# Nanobody mutations against an ankyrin repeat domain-containing protein

Target, an ankyrin repeat domain-containing protein from Alphaproteobacteria: MNPVTQKLTQHLGNLVMIRNNMAKVIARIVENEDFEALAALVDTNYDVEKVLANAVLSGKTEIVDSFVNAGWNIEVPLRKGDTLLEIASKIPGNAKMINHLAAKLSPTPL

Starting nanobody, numbered sequentially: QVQLQESGGGLVQAGGSLRLSCAASGNISSLNYVGWYRQAPGKEREFVAAILRDGSTNYADSVKGRFTISRDNAKNTVYLQMNSLKPEDTAVYYCASTSLRYWGQGTQVTVSS

Predicted complex (target, then binder):
Amino acid sequence: MNPVTQKLTQHLGNLVMIRNNMAKVIARIVENEDFEALAALVDTNYDVEKVLANAVLSGKTEIVDSFVNAGWNIEVPLRKGDTLLEIASKIPGNAKMINHLAAKLSPTPL
Amino acid sequence: QVQLQESGGGLVQAGGSLRLSCAASGNISSLNYVGWYRQAPGKEREFVAAILRDGSTNYADSVKGRFTISRDNAKNTVYLQMNSLKPEDTAVYYCASTSLRYWGQGTQVTVSS
């Protein structure tokens, strides 16, 4: 098996998984009748990653929670390559959002 | 996969200083993010400081002006310089990349009055 082909296949598989998860998350938001999250989706033409990046940049932890509860995996980098934690960490004074994301990423206590 | 190990904790008087180290087993410059967190007994783990690959930094409000995070790629280590320590800084300190599922043992910092 060619190592380059294996890496490409794995990368493509990850991208398909991200896309499929996005559709499932949107469906769950609709099923939950989460109108604030739905309004945010409409504003970005159903771009979940834009919704989440905007929520992190603006400190809207409730929007992040809506999408995590709907199944979004915040460990996976967005299309532009940054994770939500990295995006949050670029904003000075954003410790509240950083703590919020860290709690979601590490639910296990000591 | 790069592994991170904390060290440098200890007992220090209020107003004193300590420098914590976060040593990497692999190339630390390959990490987009290294963060320090702390957990005091009976409290939730909280963010302290972070340094990103581009060198930008972020600090919790409670430590701004007293703590400095830095990275030394030649020594494969991220440092947390802690000055003007207060008893409320007493905690176990952890360093981590963006994968926060696995925490090390941490390094204990105890600040006595």

All structures and binding outcomes here were predicted by computation, and none came from an assay.

## p.Leu52Phe, p.Thr98Leu and p.Leu100Phe

This variant ranked far worse than the starting nanobody, which remained the template. Originally, CDR2 Leu52 lay against target Ser89 and Lys90, CDR3 Thr98 against target Glu86, and CDR3 Leu100 against target Ala102 and Leu105. The larger replacements may have crowded these helical surfaces, but no reliable pose emerged to show it.

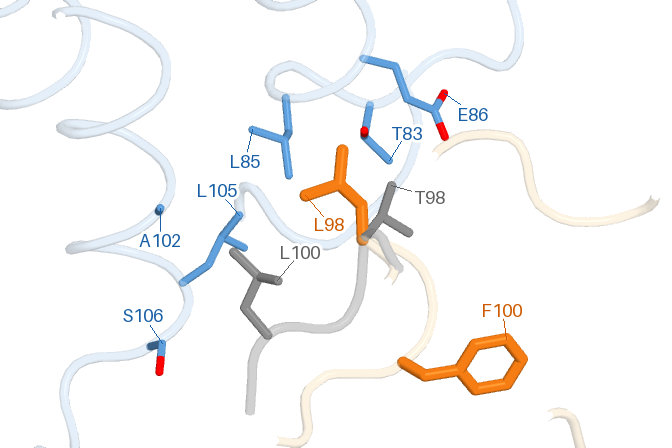
p.Thr98Leu and p.Leu100Phe overlaid on the earlier pose near target Glu86, Ala102 and Leu105, with old side chains gray, new ones orange and target residues blue. The close-ups each come from a single predicted structure, whose polar contacts are dashed; the description keeps to bonds found in a majority of the models.

## p.Tyr59Phe and p.Thr98Ser

The pair ranked better and became the template. Binder Ser98 kept threonine's packing against target Glu86 and added a hydrogen bond to it, while binder Leu100 gained contact with target Leu85. Shedding a methyl group may have let the hydroxyl approach the carboxylate. CDR2 Phe59 only grazed target Ala95, where tyrosine had made no consistent contact, though its contribution could not be separated.

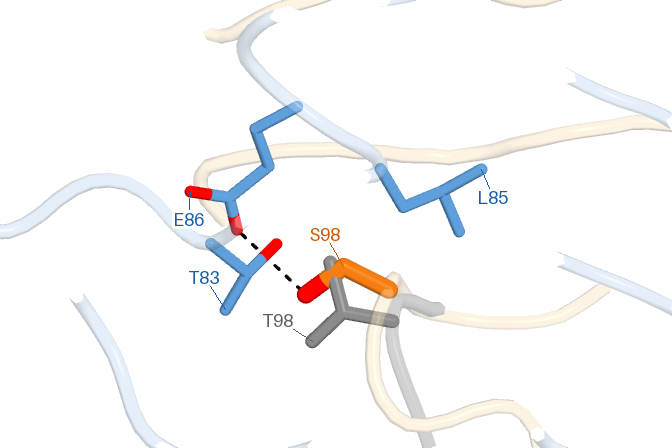
p.Thr98Ser beside target Thr83, Leu85 and Glu86.

## p.Leu52Phe and p.Arg101Gly

These mutations were predicted to destabilize the complex severely, and the template stayed. Glycine removed the charge behind CDR3 Arg101's salt bridge to target Glu75. Phenylalanine put a rigid ring where binder Leu52 had fitted against target Glu86, Ser89 and Lys90. Either could explain the lack of a dependable pose.

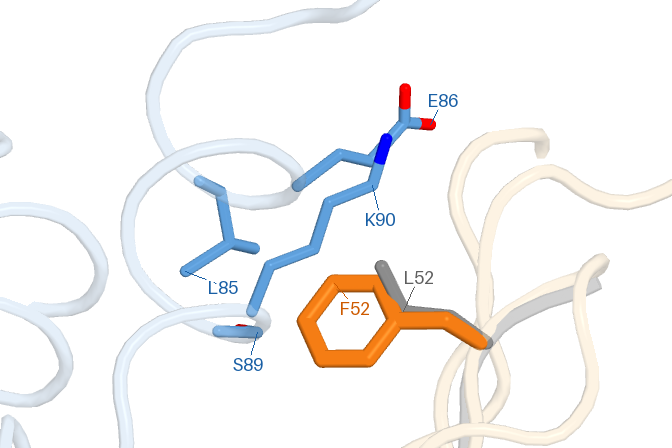
p.Leu52Phe overlaid on the earlier pose near target Glu86, Ser89 and Lys90.

## p.Ser99Thr and p.Arg101Asn

The variant ranked far below the template and could not be placed reliably. CDR3 Ser99 had only brushed target Leu105, so the likelier cost was at binder position 101, where short, neutral asparagine could not reproduce the salt bridge to target Glu75. Threonine's branching might also have disturbed the loop.

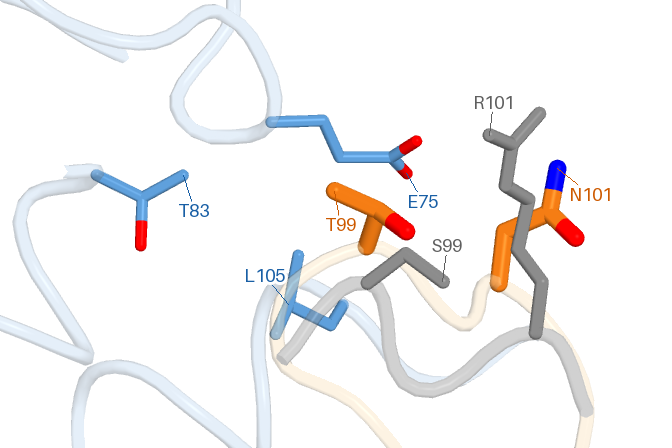
p.Arg101Asn and p.Ser99Thr near target Glu75, Thr83 and Leu105.

## p.Asn32Lys, p.Leu52Asp and p.Ser56Ile

Together these were predicted to stabilize the complex, and all were carried forward. CDR1 Asn32 had simply rested against target Glu86. Lysine kept that contact, formed salt bridges with target Asp82 and Glu86, and hydrogen-bonded to the target's Gly81 backbone, as suited a long cation at an acidic patch.

In CDR2, Ile56 packed against target Lys90 and Pro92, where serine had made no lasting contact. Binder Asp52 retained only target Ser89 from leucine's partners, while neighboring Asn58 gained hydrogen bonds to the target backbone at Gly93 and Asn94. No single mutation could claim the gain.

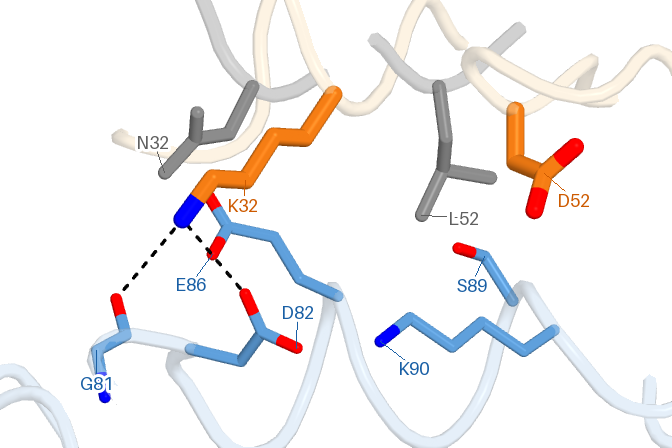
p.Asn32Lys and p.Leu52Asp near target Gly81, Asp82, Glu86, Ser89 and Lys90.

## p.Asp52Ser and p.Ser98Ile

This combination ranked much worse and was dropped. Binder Ile98 still touched target Glu86 but had no hydroxyl for the hydrogen bond, and binder Leu100 lost target Leu85. Binder Ser52 hardly reached target Ser89, which aspartate had packed against. New contact between binder Ile56 and target Ile91 apparently did not compensate.

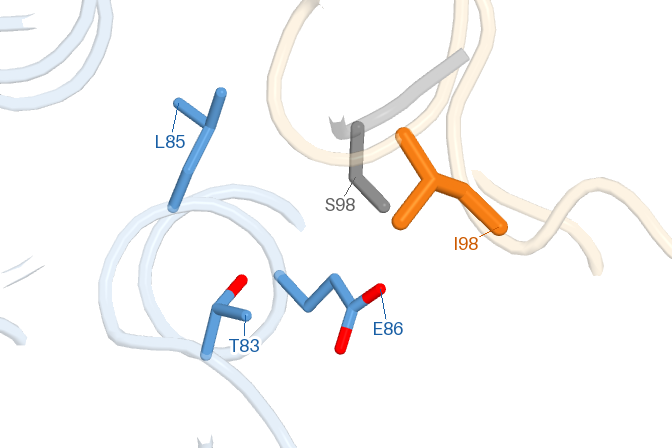
p.Ser98Ile beside target Thr83, Leu85 and Glu86.

## p.Lys32Gln and p.Asp52Glu

A large destabilization was predicted, leaving the template unchanged. Neutral glutamine could not replace binder Lys32's salt bridges to target Asp82 and Glu86. Glutamate kept the charge at binder position 52 while lengthening the side chain beside target Ser89. Without a trustworthy pose, the lost positive charge was only the more plausible explanation.

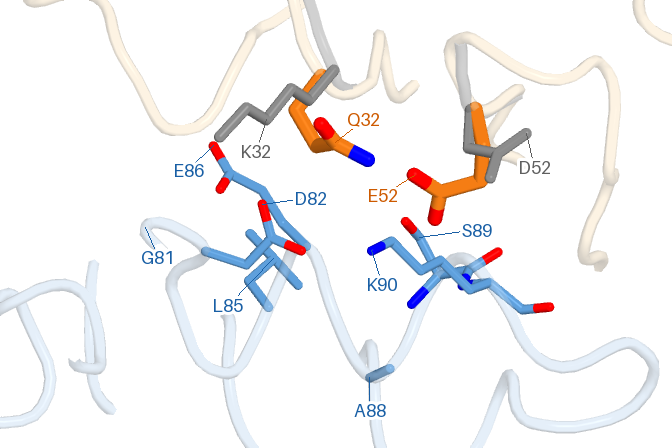
p.Lys32Gln and p.Asp52Glu overlaid on the earlier pose near target Asp82, Glu86, Ser89 and Lys90.

## p.Lys32His and p.Leu100Phe

These substitutions ranked far worse than the template, with no convincing pose. Histidine, shorter and mostly uncharged, was a poor stand-in for binder Lys32 at the target's acidic patch. Binder Leu100 had nestled among target Leu85, Ala102 and Leu105, where a flat ring may not have fitted.

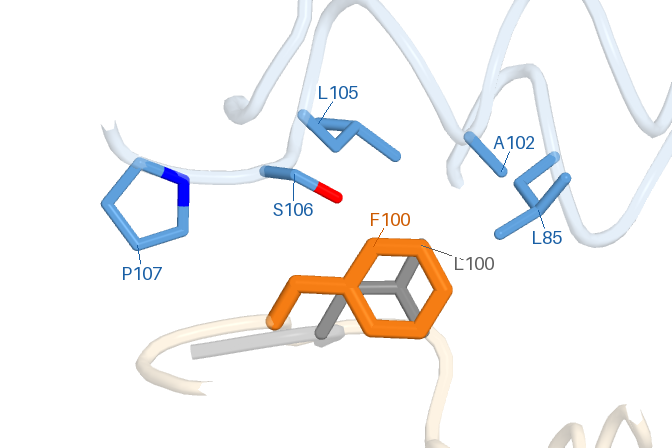
p.Leu100Phe near target Leu85, Ala102 and Leu105.

## p.Ser98Ala and p.Leu100Ala

The double alanine variant ranked worse and was set aside. Binder Ala98 packed against target Leu85 and Glu86 but lost serine's hydrogen bond. Binder Ala100 gave up leucine's hydrophobic contacts and merely skimmed target Pro107. Binder Lys32 also lost its salt bridge to target Glu86, suggesting that trimming CDR3 affected CDR1 too.

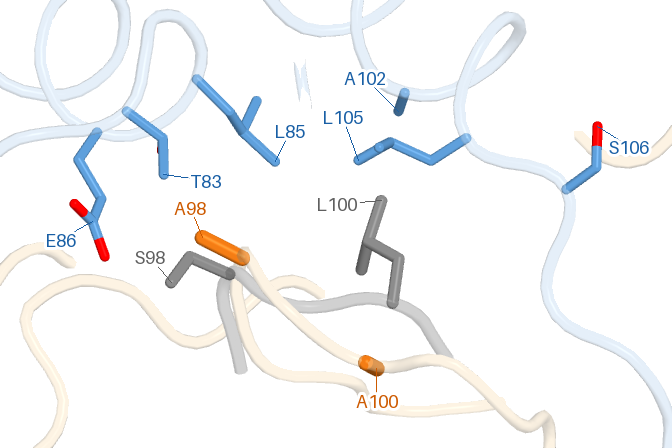
p.Ser98Ala and p.Leu100Ala near target Leu85, Glu86, Ala102 and Leu105.

## p.Tyr33Thr and p.Phe59Leu

The pair was predicted to destabilize the complex and was not kept. CDR1 Tyr33 had spanned target Leu85, Ser89 and Ile98, whereas the smaller threonine reached only Ser89. Binder Leu59 grazed target Ala95 just as phenylalanine had. Framework Arg45 gained hydrogen bonds to the target backbone at Ala102 and Leu105, but losing the tyrosine ring probably mattered more.

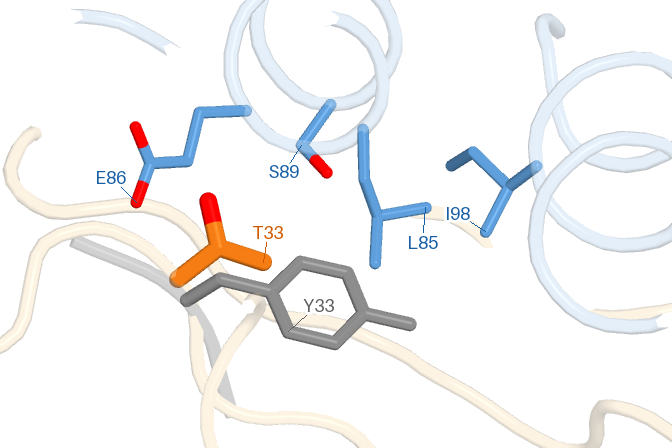
p.Tyr33Thr near target Leu85, Ser89 and Ile98.

## p.Lys32Asn, p.Tyr33Asn and p.Leu100Thr

Against the template, this variant ranked far worse and had no reliable placement. Restoring binder Asn32 removed the charge facing target Asp82 and Glu86. Small polar residues also replaced binder Tyr33 and Leu100, which had both covered target Leu85. The combined loss of charge pairing and hydrophobic burial was the likely cause.

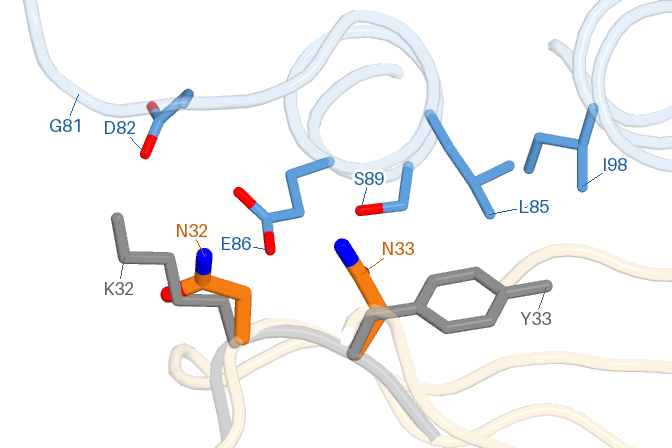
p.Tyr33Asn and p.Lys32Asn overlaid on the earlier pose near target Asp82, Leu85, Glu86 and Ile98.

## p.Tyr33Gly, p.Asp52Ala and p.Asn58Thr

These mutations were predicted to destabilize the complex greatly and were discarded. Binder Asn58 had hydrogen-bonded to the target backbone at Ser89, Ile91, Gly93, Asn94 and Ala95, a network that threonine's hydroxyl was unlikely to sustain. Binder Tyr33 and Asp52, both against target Ser89, were cut back too. The pose was too uncertain to tell the effects apart.

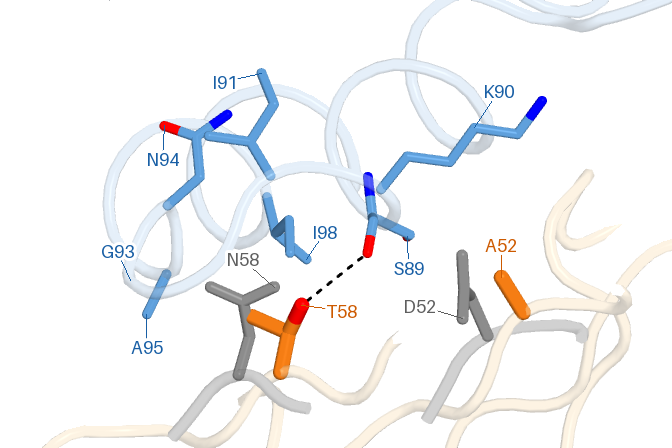
p.Asn58Thr and p.Asp52Ala near target Ser89, Ile91, Gly93, Asn94 and Ala95.

## p.Asp52Leu and p.Asn58Tyr

The template held, as this variant ranked far worse and lacked a credible pose. Leucine at binder position 52 had fitted against target Ser89 in earlier templates, so suspicion fell on binder Tyr58. Its ring was probably too bulky for the target loop that asparagine's compact amide had engaged.

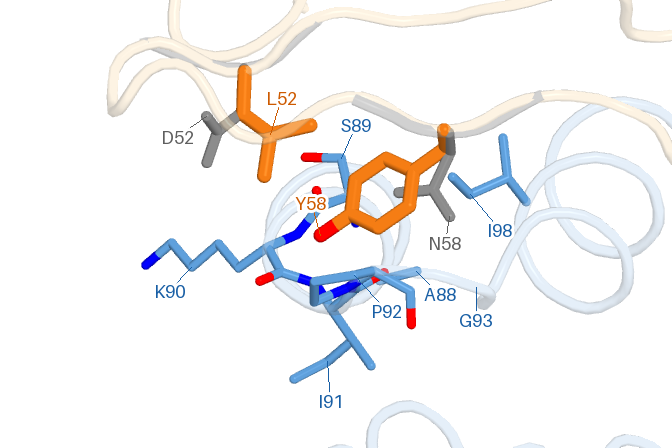
p.Asn58Tyr and p.Asp52Leu overlaid on the earlier pose near target Ser89, Ile91 and Gly93.

## p.Tyr33Arg, p.Thr57Leu and p.Arg101Trp

Severe destabilization was predicted, so none was retained. Arginine brought a charge to where binder Tyr33 had covered target Leu85 and Ile98, and tryptophan removed the charge that binder Arg101 had offered target Glu75. CDR2 Thr57 had scarcely touched target Pro92 and seemed less likely to matter, though no dependable pose confirmed this.

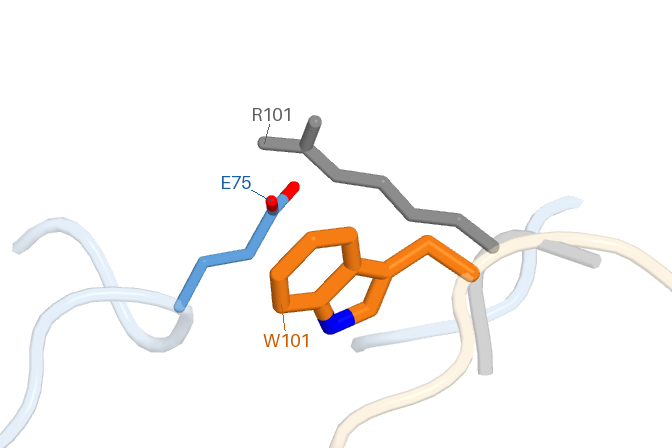
p.Arg101Trp overlaid on the earlier pose near target Glu75.

## p.Ile56Arg and p.Asn58Tyr

This variant ranked far below the template and could not be positioned with confidence. Tyrosine again replaced binder Asn58's hydrogen-bonding amide. Arginine also put a positive charge where binder Ile56 had lain against target Lys90 and Pro92, possibly repelling the lysine.

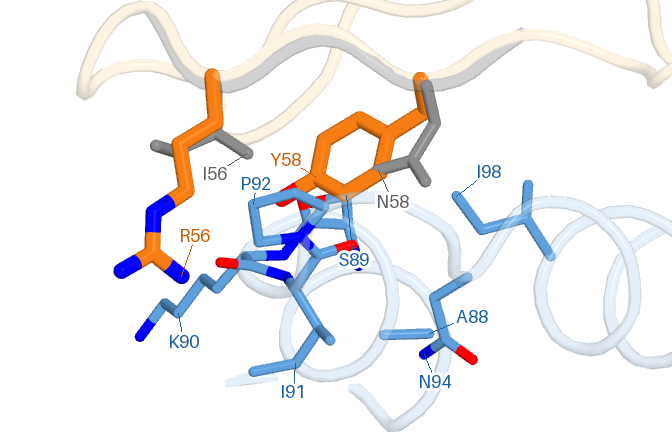
p.Asn58Tyr and p.Ile56Arg overlaid on the earlier pose near target Ser89, Lys90, Pro92 and Asn94.

## p.Asp52Glu and p.Thr57Ile

The pair ranked better and became the template. The longer binder Glu52 kept target Ser89 and extended its packing to Lys90, a chemically compatible neighbor, although no salt bridge appeared. Binder Ile57 made no consistent contact where threonine had grazed target Pro92, leaving its role unexplained. Framework Arg45 gained a backbone hydrogen bond to target Thr108, while binder Asn58 lost its bond to target Ala95. Glutamate's acceptability here suggested that p.Lys32Gln had caused the earlier setback.

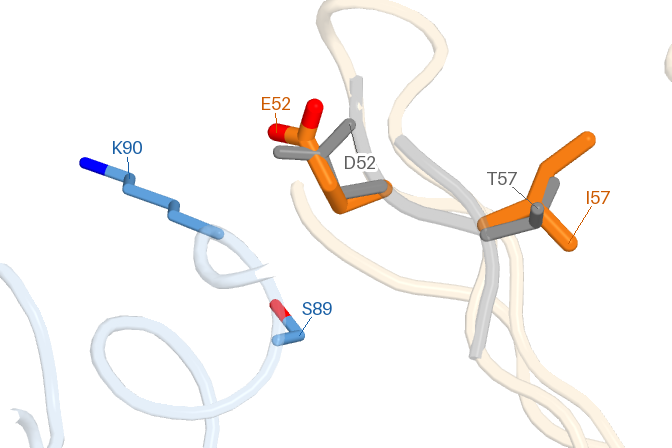
p.Asp52Glu and p.Thr57Ile near target Ser89 and Lys90.

## p.Glu52Asp and p.Asn58Lys

These mutations ranked much worse, and the template stood. The nanobody adopted a different pose, with Asp52 making no lasting contact and Lys58 lying against target Phe35, away from the loop that asparagine had held. Since aspartate had been tolerated before, losing binder Asn58's hydrogen bonds was the probable cause.

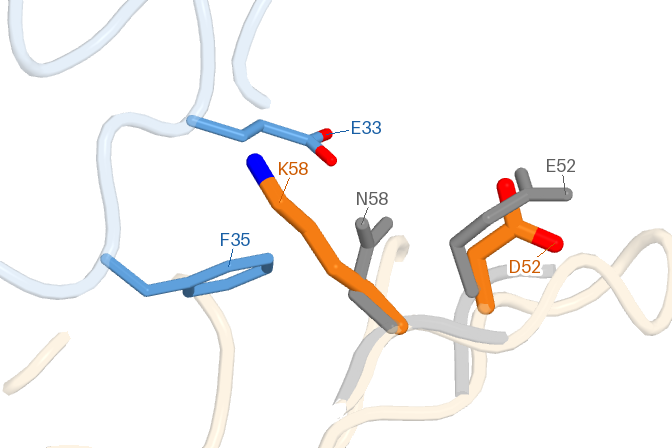
p.Asn58Lys and p.Glu52Asp near target Glu33 and Phe35, with the old binder overlaid on the new pose.

## The final design and what the target favored

The best design came from the p.Asp52Glu and p.Thr57Ile variant: QVQLQESGGGLVQAGGSLRLSCAASGNISSLKYVGWYRQAPGKEREFVAAIERDGIINFADSVKGRFTISRDNAKNTVYLQMNSLKPEDTAVYYCASSSLRYWGQGTQVTVSS

Relative to the start, it carried p.Asn32Lys, p.Leu52Glu, p.Ser56Ile, p.Thr57Ile, p.Tyr59Phe and p.Thr98Ser. It ranked far better, with a confidently predicted interface.

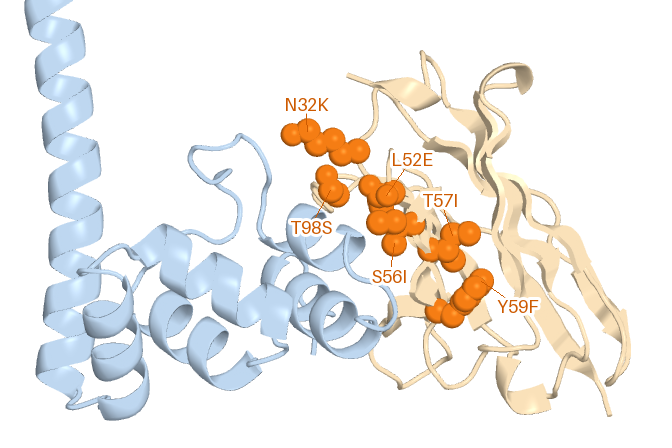
The final complex, with the target pale blue, the binder pale orange and side chains that differ from the start as orange spheres.

Because mutations always came in groups, preferences at single positions remained inferences. The predictions favored long cations facing the target's acids: binder Lys32 at Asp82 and Glu86, and binder Arg101 at Glu75. A small hydroxyl at binder position 98 also suited target Glu86.

On the target's helices, they favored binder Tyr33 over Leu85 and Ser89, and binder Leu100 among Leu85, Ala102 and Leu105. Framework Phe47 and Trp103, never varied, contacted target Ile98 and Ser106, respectively. Around the target's Ser89–Asn94 stretch, the preferred binder residues were a compact amide at 58 for backbone hydrogen bonds, a hydrophobic isoleucine at 56, and glutamate at 52, where aspartate and leucine were also tolerated.

The predictions argued against removing the binder's positive charges at 32 and 101, replacing Asn58, shrinking Tyr33 or Leu100, and putting phenylalanine at 52 or 100 or a bulky hydrophobic residue at 98.